The target is a ubiquinone-binding protein from Alphaproteobacteria, and the sequence here may be just one domain of it. The binding site is a largely hydrophobic surface formed by helices, neighboring strands and loops, with charged residues around its edges.

Target sequence: MPKRSTSVLVPFSAQQMFELVADMDRYPEFIPWLVKSRKFDVTEKGFKSEMTFAFKGLRETFCTYDEVDPPHRITISNLSGPFSHLDSEWQFIDMPNGSKVAFSIDFTFSKKLVDLAMGPVFSKASHSMVESFCKRAEQIYGS

The starting design, a three-helix minibinder of 63 residues: MEELIRLAEEFLKNTGNKERAIEGFERLIRRYEEKEGEEDFSSPAAIFFLFFIAIVLSRILSQ

The two are predicted to dock like this:
């Protein structure tokens, strides 16, 4: 599996990027196809999430458990959905002129046929996630 | 992105037949592979869309 992780340097602090990623309630404002995203069961260690994607009357919802170590780390695991395995991790590392944002993802669809067919797309998942949040960071913090 | 959406609409017409749904999904992925070097096919919108369709197929195959 080529490219399971992506990292970039951004001109925003680790705290800024952590807050952006942890603010899941605002994901529908910039994540394509996502129509609902909310946190629940919030604790000091993290929260659960529920995300709904939609297209042409179809809706698919999945849930994750997110653990947080502010402002440096968020880990994401599968709670319910199409995956037999989901492990993702955000890291935010302060740098002299901003921060380094790293994201890794490891997932397996429960249906092996789907998992195999998604192979070509898998390598782009981490980059797409980082790109989406970097663009949002520029929109929110870049003025 | 318009082409991926058109192929997905064809996929959606066949969700009542597992074999046809699989064929539609494979066509969608094959077209993505043919175009993956192009910006419009590597955008977050395209990638998230393909994941969404994969989730739909996973649900169909679980029935």
């Amino acid at each position: 599996m080529p490219k399971r992780s992506t990292s970039v340097l951004v001109p925003f602090s680790a705290q800024q990027m952590f807050e952006l990623v942890a603010d899941m309630d605002r994901y529908p404002e910039f994540i394509p196809w996502l129509v609902k995203s909310r946190k629940f069961d919030v604790t000091e260690k993290g929260f659960k999430s529920e995300m709904t994607f939609a297209f042409k009357g179809l809706r698919e919802t999945f849930c994750t458990y997110d653990e947080v170590d502010p402002p440096h780390r968020i880990t994401i695991s599968n709670l319910s959905g199409p995956f037999s395995h989901l492990d993702s991790e955000w890291q935010f590392i302060d740098m002299p002129n901003g921060s380094k944002v790293a994201f890794s993802i490891d997932f397996t669809f429960s249906k092996k046929l789907v998992d195999l067919a998604m192979g070509p797309v898998f390598s782009k998942a981490s980059h797409s996630m980082v790109e989406s949040f970097c663009k949002r960071a520029e929109q929110i913090y870049g003025s | 992105m318009e082409e991926l959406i058109r192929l997905a609409e064809e996929f959606l017409k066949n969700t009542g037949n597992k074999e046809r749904a699989i064929e539609g999904f494979e066509r969608l992925i094959r077209r993505y592979e043919e175009k993956e070097g192009e910006e419009d096919f590597s955008s977050p919108a395209a990638i998230f869309f393909l994941f969404f369709i994969a989730i739909v197929l996973s649900r169909i195959l679980s029935q």

Every structure and binding outcome here comes from calculation, and none has been measured. Each trial mutates the binder and is compared with the current lead, the best design so far.

## Trial 1: Positions 12, 49 and 57

The binder's Leu12, in helix 1, touches the target's Phe55, Lys56 and Leu58. In helix 3, Phe49 meets the target's Trp33 and Phe55, and Leu57 its Val114. What happens with L12W, F49Y and L57W?

The design comes out far behind in the prediction, with no reliable placement on the target. Crowding is plausible, since every side chain grows, but no single mutation can be blamed.

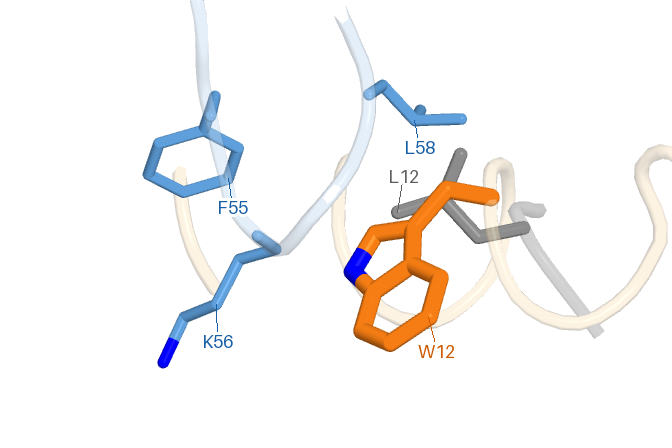
L12W beside the target's Phe55, Lys56 and Leu58, with the old side chain gray, the new one orange and target residues blue. Only one of the repeated predictions is pictured each time, with dashes for its possible hydrogen bonds; the text counts only contacts that most of the models share.

## Trial 2: Positions 51 and 58

In helix 3, Phe51 lies against the target's Phe107, Phe109, Met118, Val121 and Ala125, while Ser58 only grazes its Pro82, Phe109, Lys111 and Val114. How do F51M and S58N fare?

They are predicted to be harmless, and the lead stays. Met51 retains only the target's Phe107 and Met118, but Asn58 hydrogen-bonds to its Ser110 and the backbone of Pro82 and Lys111. Polar gains may offset lost packing.

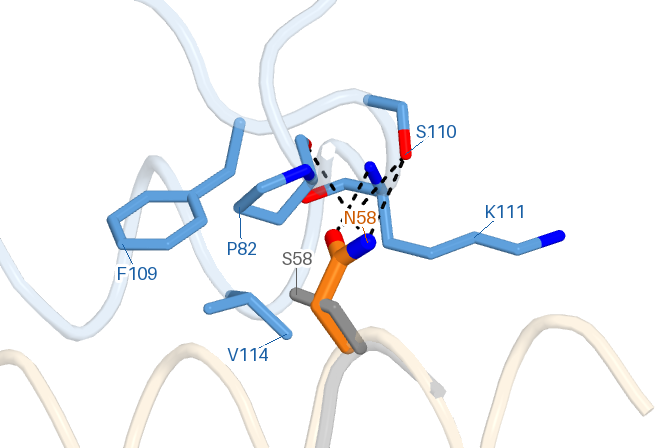
S58N with the target's Pro82, Phe109, Ser110, Lys111 and Val114.

## Trial 3: Positions 36 and 47

The binder's loop residue Glu36 brushes the target's Lys124, and Ile47, in helix 3, contacts its Val121, Lys124 and Ser128. Do E36R and I47M matter?

The prediction is about level, so neither is kept. Arg36 remains peripheral, and Met47 trades the target's Lys124 for Ala125, suggesting that another hydrophobic shape can serve here.

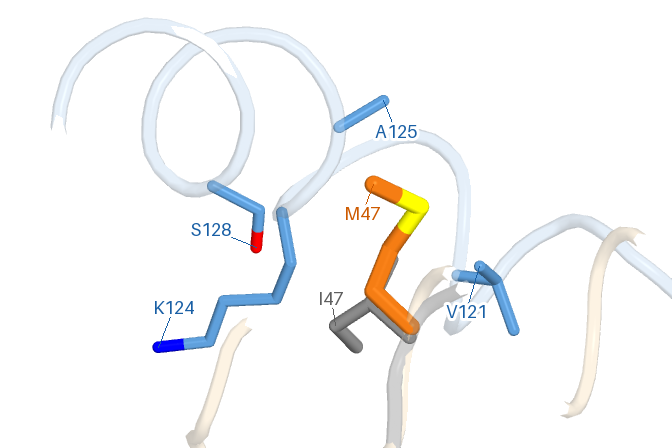
I47M with the target's Val121, Lys124, Ala125 and Ser128.

## Trial 4: Positions 9 and 55

Glu9, in helix 1, forms a salt bridge with the target's Lys56. Ile55, in helix 3, rests on its Glu60 and Pro82. What follows from E9D and I55N?

The calculation disfavors the pair. Asp9 preserves the bridge but loses its packing against the lysine, while Asn55 adds the target's Phe62. A shorter acid may fit less snugly, or an amide may poorly suit those ring-shaped neighbors.

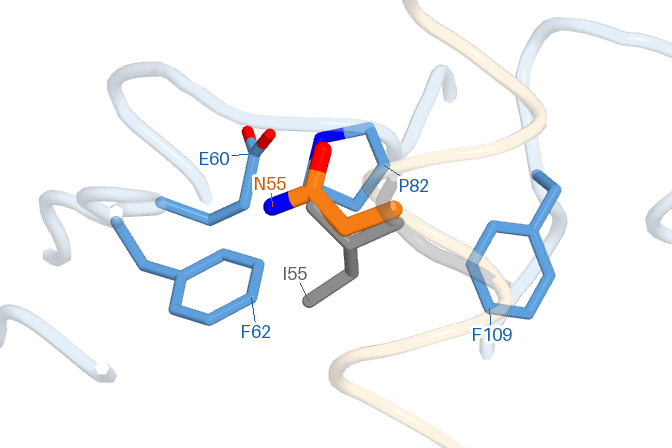
I55N with the target's Glu60, Phe62, Pro82 and Phe109.

## Trial 5: Positions 49 and 61

The binder's Phe49 touches the target's Trp33 and Phe55, and Leu61, ending helix 3, contacts its Lys111 and makes a backbone hydrogen bond there. Where do F49Y and L61V leave the design?

It is predicted to bind worse. Tyr49 exchanges the target's Phe55 for Pro32, Val61 loses the hydrogen bond, and the binder's Glu9 loses its salt bridge. The added hydroxyl may displace helix 1, though valine could also unsettle the end of helix 3.

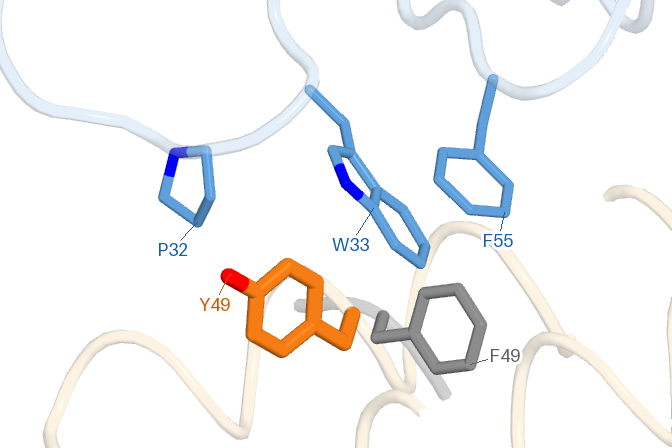
F49Y with the target's Pro32, Trp33 and Phe55.

## Trial 6: Positions 25 and 50

Phe25, in helix 2, covers the target's Ala117 and Met118, and Leu50, in helix 3, meets its Val121. What do F25R and L50Y do?

They are predicted to be very harmful, and no trustworthy complex emerges. A charge and a bulky phenol both face a greasy stretch of target helix, and either could disrupt it.

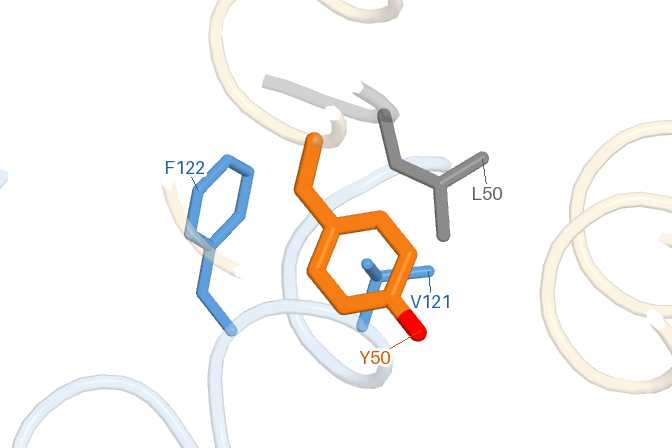
L50Y with the target's Val121 and Phe122.

## Trial 7: Positions 22, 51 and 59

Ile22, in helix 2, touches the target's Leu113. The binder's Phe51 fills the hydrophobic patch around the target's Phe107, and Arg59, in helix 3, forms a salt bridge with its Glu60. How does the combination I22Y, F51V and R59Q compare?

It comes out behind in the prediction. Tyr22 gains a hydrogen bond to the backbone of the target's Leu113, but Val51 keeps only its Met118, and Gln59 gives up the salt bridge. Those losses probably outweigh the gain.

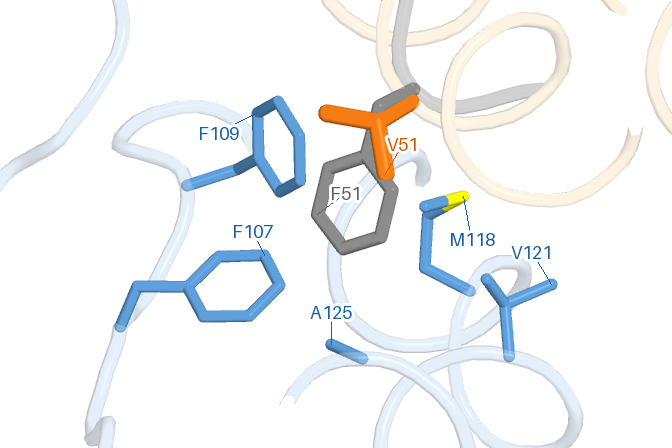
F51V with the target's Phe107, Phe109, Met118, Val121 and Ala125.

## Trial 8: Positions 48 and 58

Phe48, in helix 3, sits against the target's Ile31, Pro32, Ser128 and Met129, while the binder's Ser58 has only glancing contacts. What comes of F48H with S58N?

The calculation finds little difference, and the lead is unchanged. His48 keeps the target's Pro32 and hydrogen-bonds to its Ser128, while Asn58 again bonds to the target's loops. Position 48 may tolerate polarity because a serine is within reach.

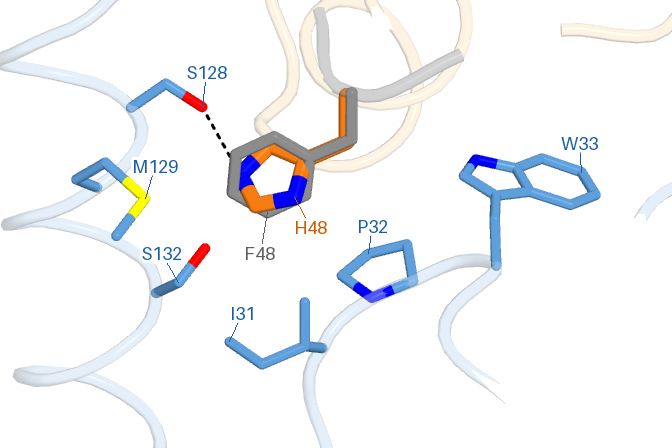
F48H with the target's Ile31, Pro32, Trp33, Ser128, Met129 and Ser132.

## Trial 9: Positions 9, 50 and 52

The binder's Glu9 pairs with the target's Lys56, and Leu50 touches its Val121. Phe52, in helix 3, spans the target's Phe53, Ala54, Phe55, Leu58 and Glu60. What is the effect of E9D, L50S and F52H?

The calculation strongly disfavors them and cannot settle on a bound arrangement. Making two central hydrophobic residues polar is a likely cause, though their shares cannot be separated from that of Asp9.

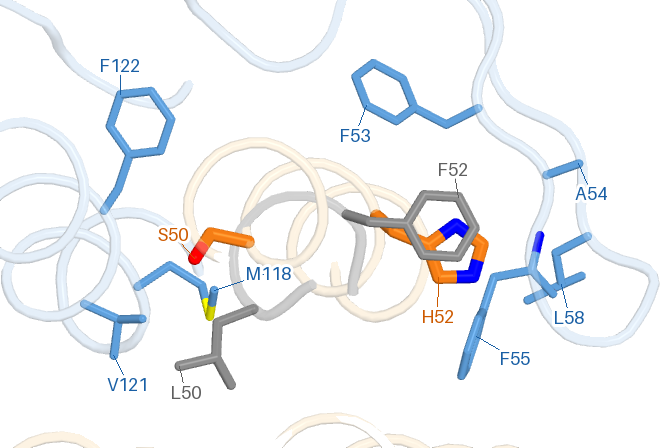
F52H and L50S with the target's Phe53, Ala54, Phe55, Leu58, Met118, Val121 and Phe122.

## Trial 10: Positions 48 and 55

The binder's Phe48 lies between the target's Pro32 loop and Ser128 helix, and Ile55 contacts its Glu60 and Pro82. How are F48K and I55M received?

Predicted binding hardly moves, so both are set aside. Lys48 retains the target's Ile31 and Pro32 and hydrogen-bonds to its Ser128 and Ser132, while Met55 reaches its Phe53. Lysine's carbon chain and polar tip seem to suit this mixed surface about as well as a ring.

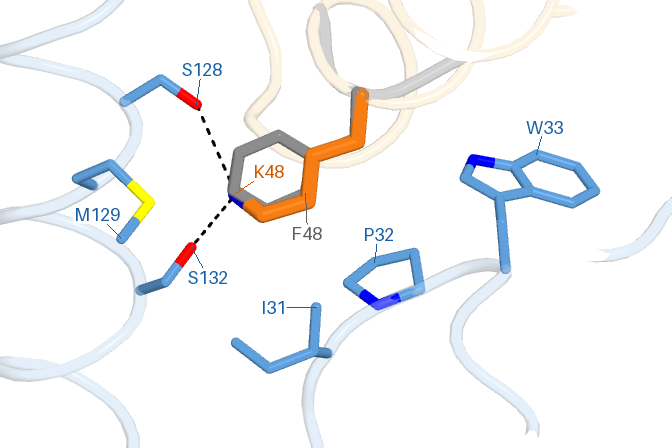
F48K with the target's Ile31, Pro32, Trp33, Ser128, Met129 and Ser132.

## Trial 11: Positions 22 and 45

The binder's Ile22 meets the target's Leu113. Ala45, early in helix 3, nestles against its Pro32 and makes a backbone hydrogen bond to Trp33. What do I22W and A45I bring?

The design is predicted to bind far worse. Trp22 adds the target's Val114 and Ile45 presses on its Trp33, but the hydrogen bond disappears, as does contact between the binder's Phe52 and the target's Leu58. Extra bulk may prevent close seating.

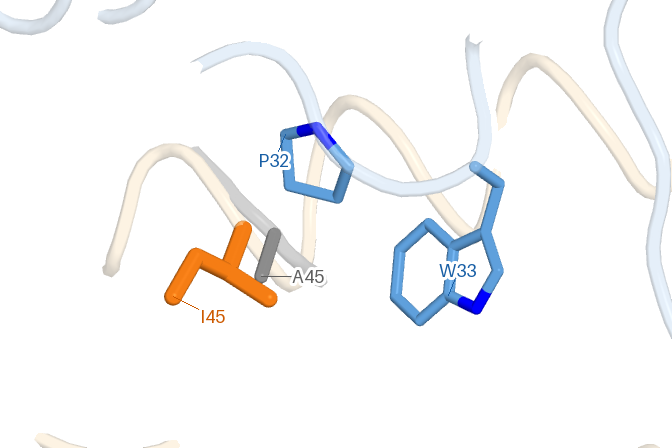
A45I with the target's Pro32 and Trp33.

## Trial 12: Positions 48 and 54

The binder's Phe48 contacts the target's Ile31, Pro32, Ser128 and Met129, and Ala54, in helix 3, its Phe109 and Met118. What about F48E with A54G?

This pair is predicted to be harmful. Both new residues only skim the target. Glycine removes a packed methyl group and tends to loosen helices, while Glu48 brings a charge with no evident partner, so either could be responsible.

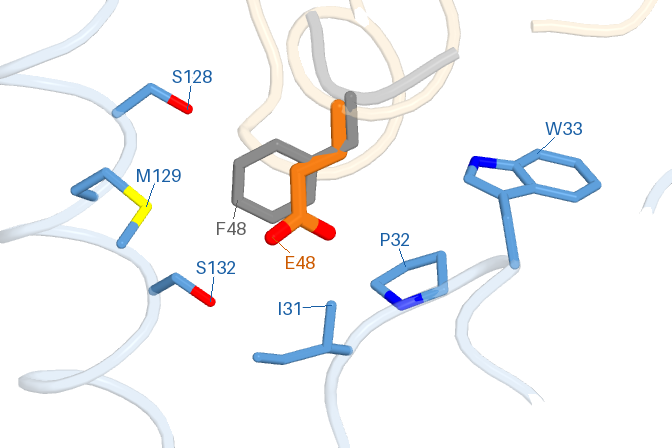
F48E with the target's Ile31, Pro32, Trp33, Ser128, Met129 and Ser132.

## Trial 13: Positions 12, 57 and 61

The binder's Leu12 touches the target's Phe55, Lys56 and Leu58, Leu57 its Val114, and Leu61 its Lys111. How do L12N, L57A and L61F change things?

The design falls behind in the prediction. Asn12 hydrogen-bonds to the backbone of the target's Lys56 but leaves its Phe55, and Ala57 scarcely reaches its Val114. Phe61 adds the target's Leu113 and Val114 but loses the backbone hydrogen bond. The new contacts apparently fail to replace the old.

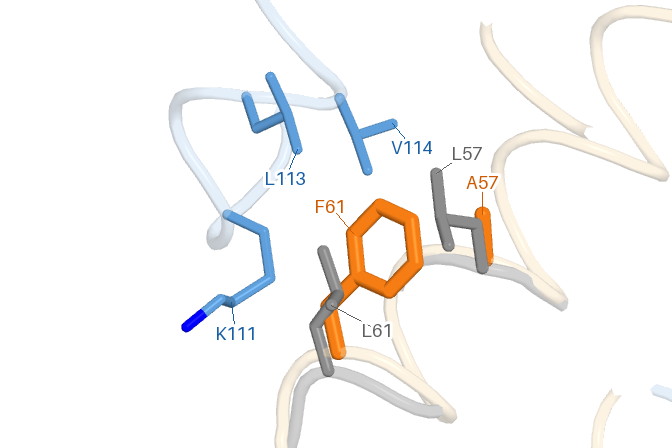
L61F and L57A with the target's Lys111, Leu113 and Val114.

## Trial 14: Positions 56 and 58

Val56, in helix 3, rests on the target's Leu58 and Glu60, and the binder's Ser58 sits loosely near its Pro82 and Lys111. What results from V56A and S58N?

The calculation favors the pair, which becomes the current lead. Ala56 keeps both contacts, and Asn58 hydrogen-bonds to the target's Ser110 and the backbone of Pro82 and Lys111. Asn58 made these bonds in two level trials, so either its earlier partners masked a benefit or helix-friendly alanine contributes here.

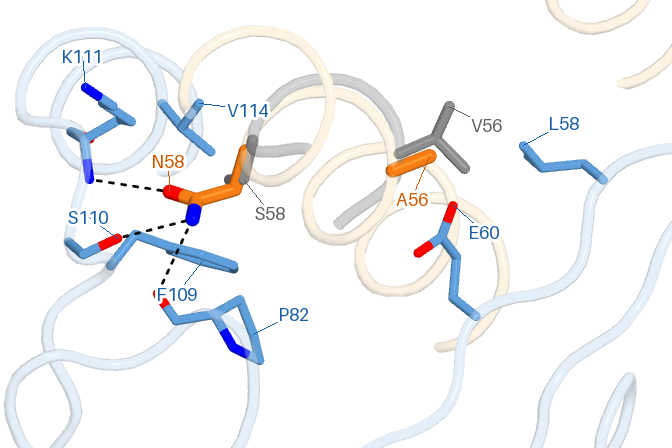
S58N and V56A with the target's Leu58, Glu60, Pro82, Phe109, Ser110, Lys111 and Val114.

## Trial 15: Positions 12 and 48

The binder's Leu12 lies on the target's Phe55, Lys56 and Leu58, and Phe48 now touches its Ile31, Pro32, Met129 and Ser132. Where do L12V and F48N land?

They come out ahead in the prediction, and both are carried forward. Val12 holds the target's Phe55 and Leu58, while Asn48 makes only faint contact. The binder's Ala8 gains the target's Phe55, and Asn58 bonds to the backbone of its Ser110. Smaller side chains may allow closer seating, but the contacts do not clearly explain the gain.

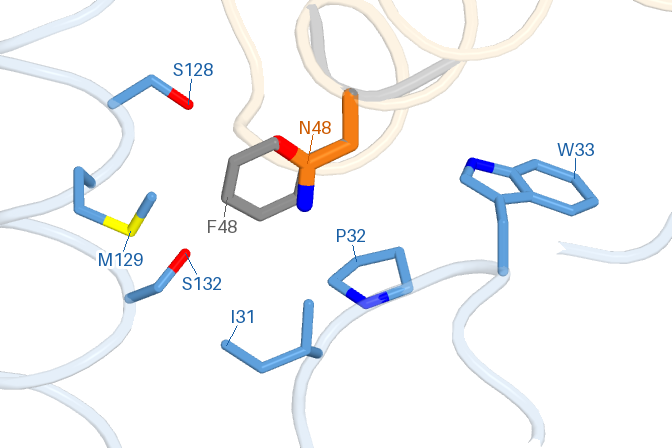
F48N with the target's Ile31, Pro32, Trp33, Ser128, Met129 and Ser132.

## Trial 16: Positions 36, 49 and 55

In the current lead, Glu36 contacts the target's Lys124, Phe49 its Trp33 and Phe55, and Ile55 its Glu60, Phe62 and Pro82. What happens with E36Q, F49L and I55M?

The design is predicted to bind better and takes the lead. Gln36 largely withdraws, Leu49 keeps both aromatic partners, and Met55 adds the target's Phe53. The binder's Phe25 also gains the target's Leu113 and Val114. Improved hydrophobic fit is plausible, though I55M was part of a level result earlier and cannot take sole credit.

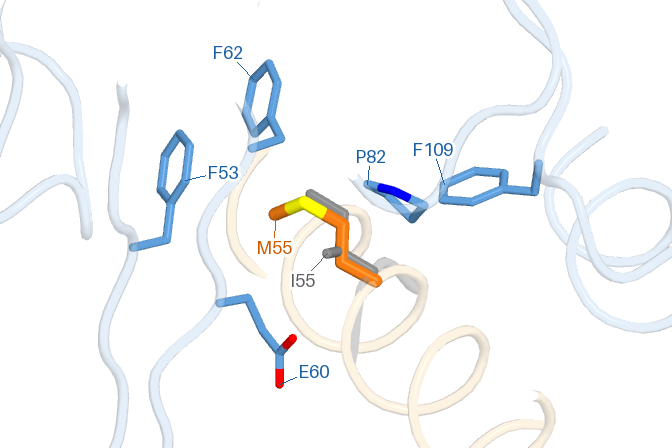
I55M with the target's Phe53, Glu60, Phe62, Pro82 and Phe109.

## Trial 17: Positions 42 and 51

The binder's loop residue Ser42 grazes the target's Lys124, and Phe51 contacts its Phe107, Phe109, Met118, Val121, Phe122 and Ala125. What do S42Q and F51I do?

They are predicted to be neutral, and neither is adopted. Gln42 settles against the target's Lys124, while Ile51 loses most of the ring's packing and the binder's Met55 shifts toward the target's Phe109. These gains may compensate, or the ring may matter less than its contacts suggest.

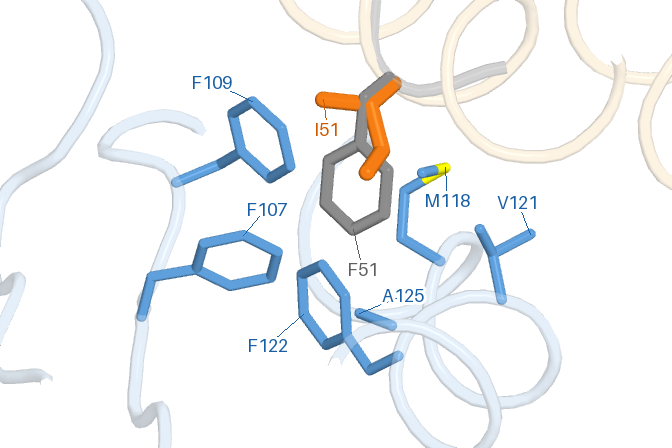
F51I with the target's Phe107, Phe109, Met118, Val121, Phe122 and Ala125.

## What this target wants

The best design comes from trial 16 and carries L12V, E36Q, F48N, F49L, I55M, V56A and S58N. It comes out far ahead of the start in the prediction, with a confidently modelled interface.

Final sequence: MEELIRLAEEFVKNTGNKERAIEGFERLIRRYEEKQGEEDFSSPAAINLLFFIAMALNRILSQ

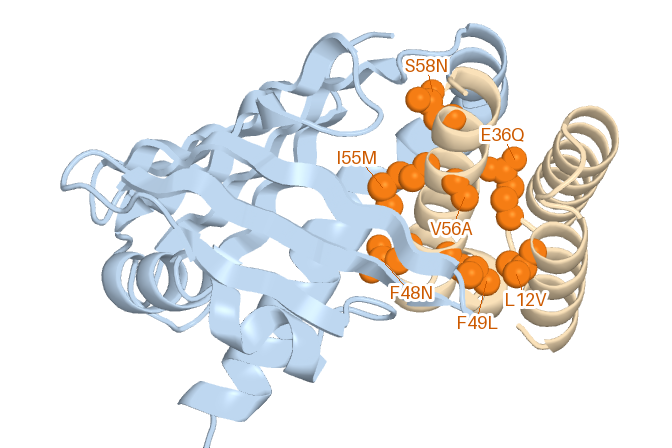
The final complex, with the target pale blue, the binder pale orange and side chains that differ from the start as orange spheres.

Because mutations always came in groups, preferences at single positions are inferences. The predictions favor a hydrophobic face on helix 3, with Leu49 against the target's Trp33 and Phe55, Leu50 on its Val121, Phe52 along its strands, and Met55 reaching its Phe53 and Phe62. Binder position 51 packs most broadly as phenylalanine, although methionine and isoleucine appear tolerable. The binder's Val12, Ile22, Phe25 and Leu57 extend this surface, and alanine suits positions 45, 54 and 56.

Around that face, the predictions favor polar anchors: Asn58 bonded to the target's loops, Glu9 paired with its Lys56, Arg59 with its Glu60, and backbone hydrogen bonds from the binder's Ala45 and Leu61. Binder position 48 needs no aromatic ring, and in the final model its asparagine bonds to the backbone of the target's Pro32.

The disfavored combinations suggest avoiding extra bulk at binder positions 12, 22, 45 and 57, polar groups at 25, 49, 50, 52 and 55, glutamate at 48, and substitutions that strip away packing at 54 or 57.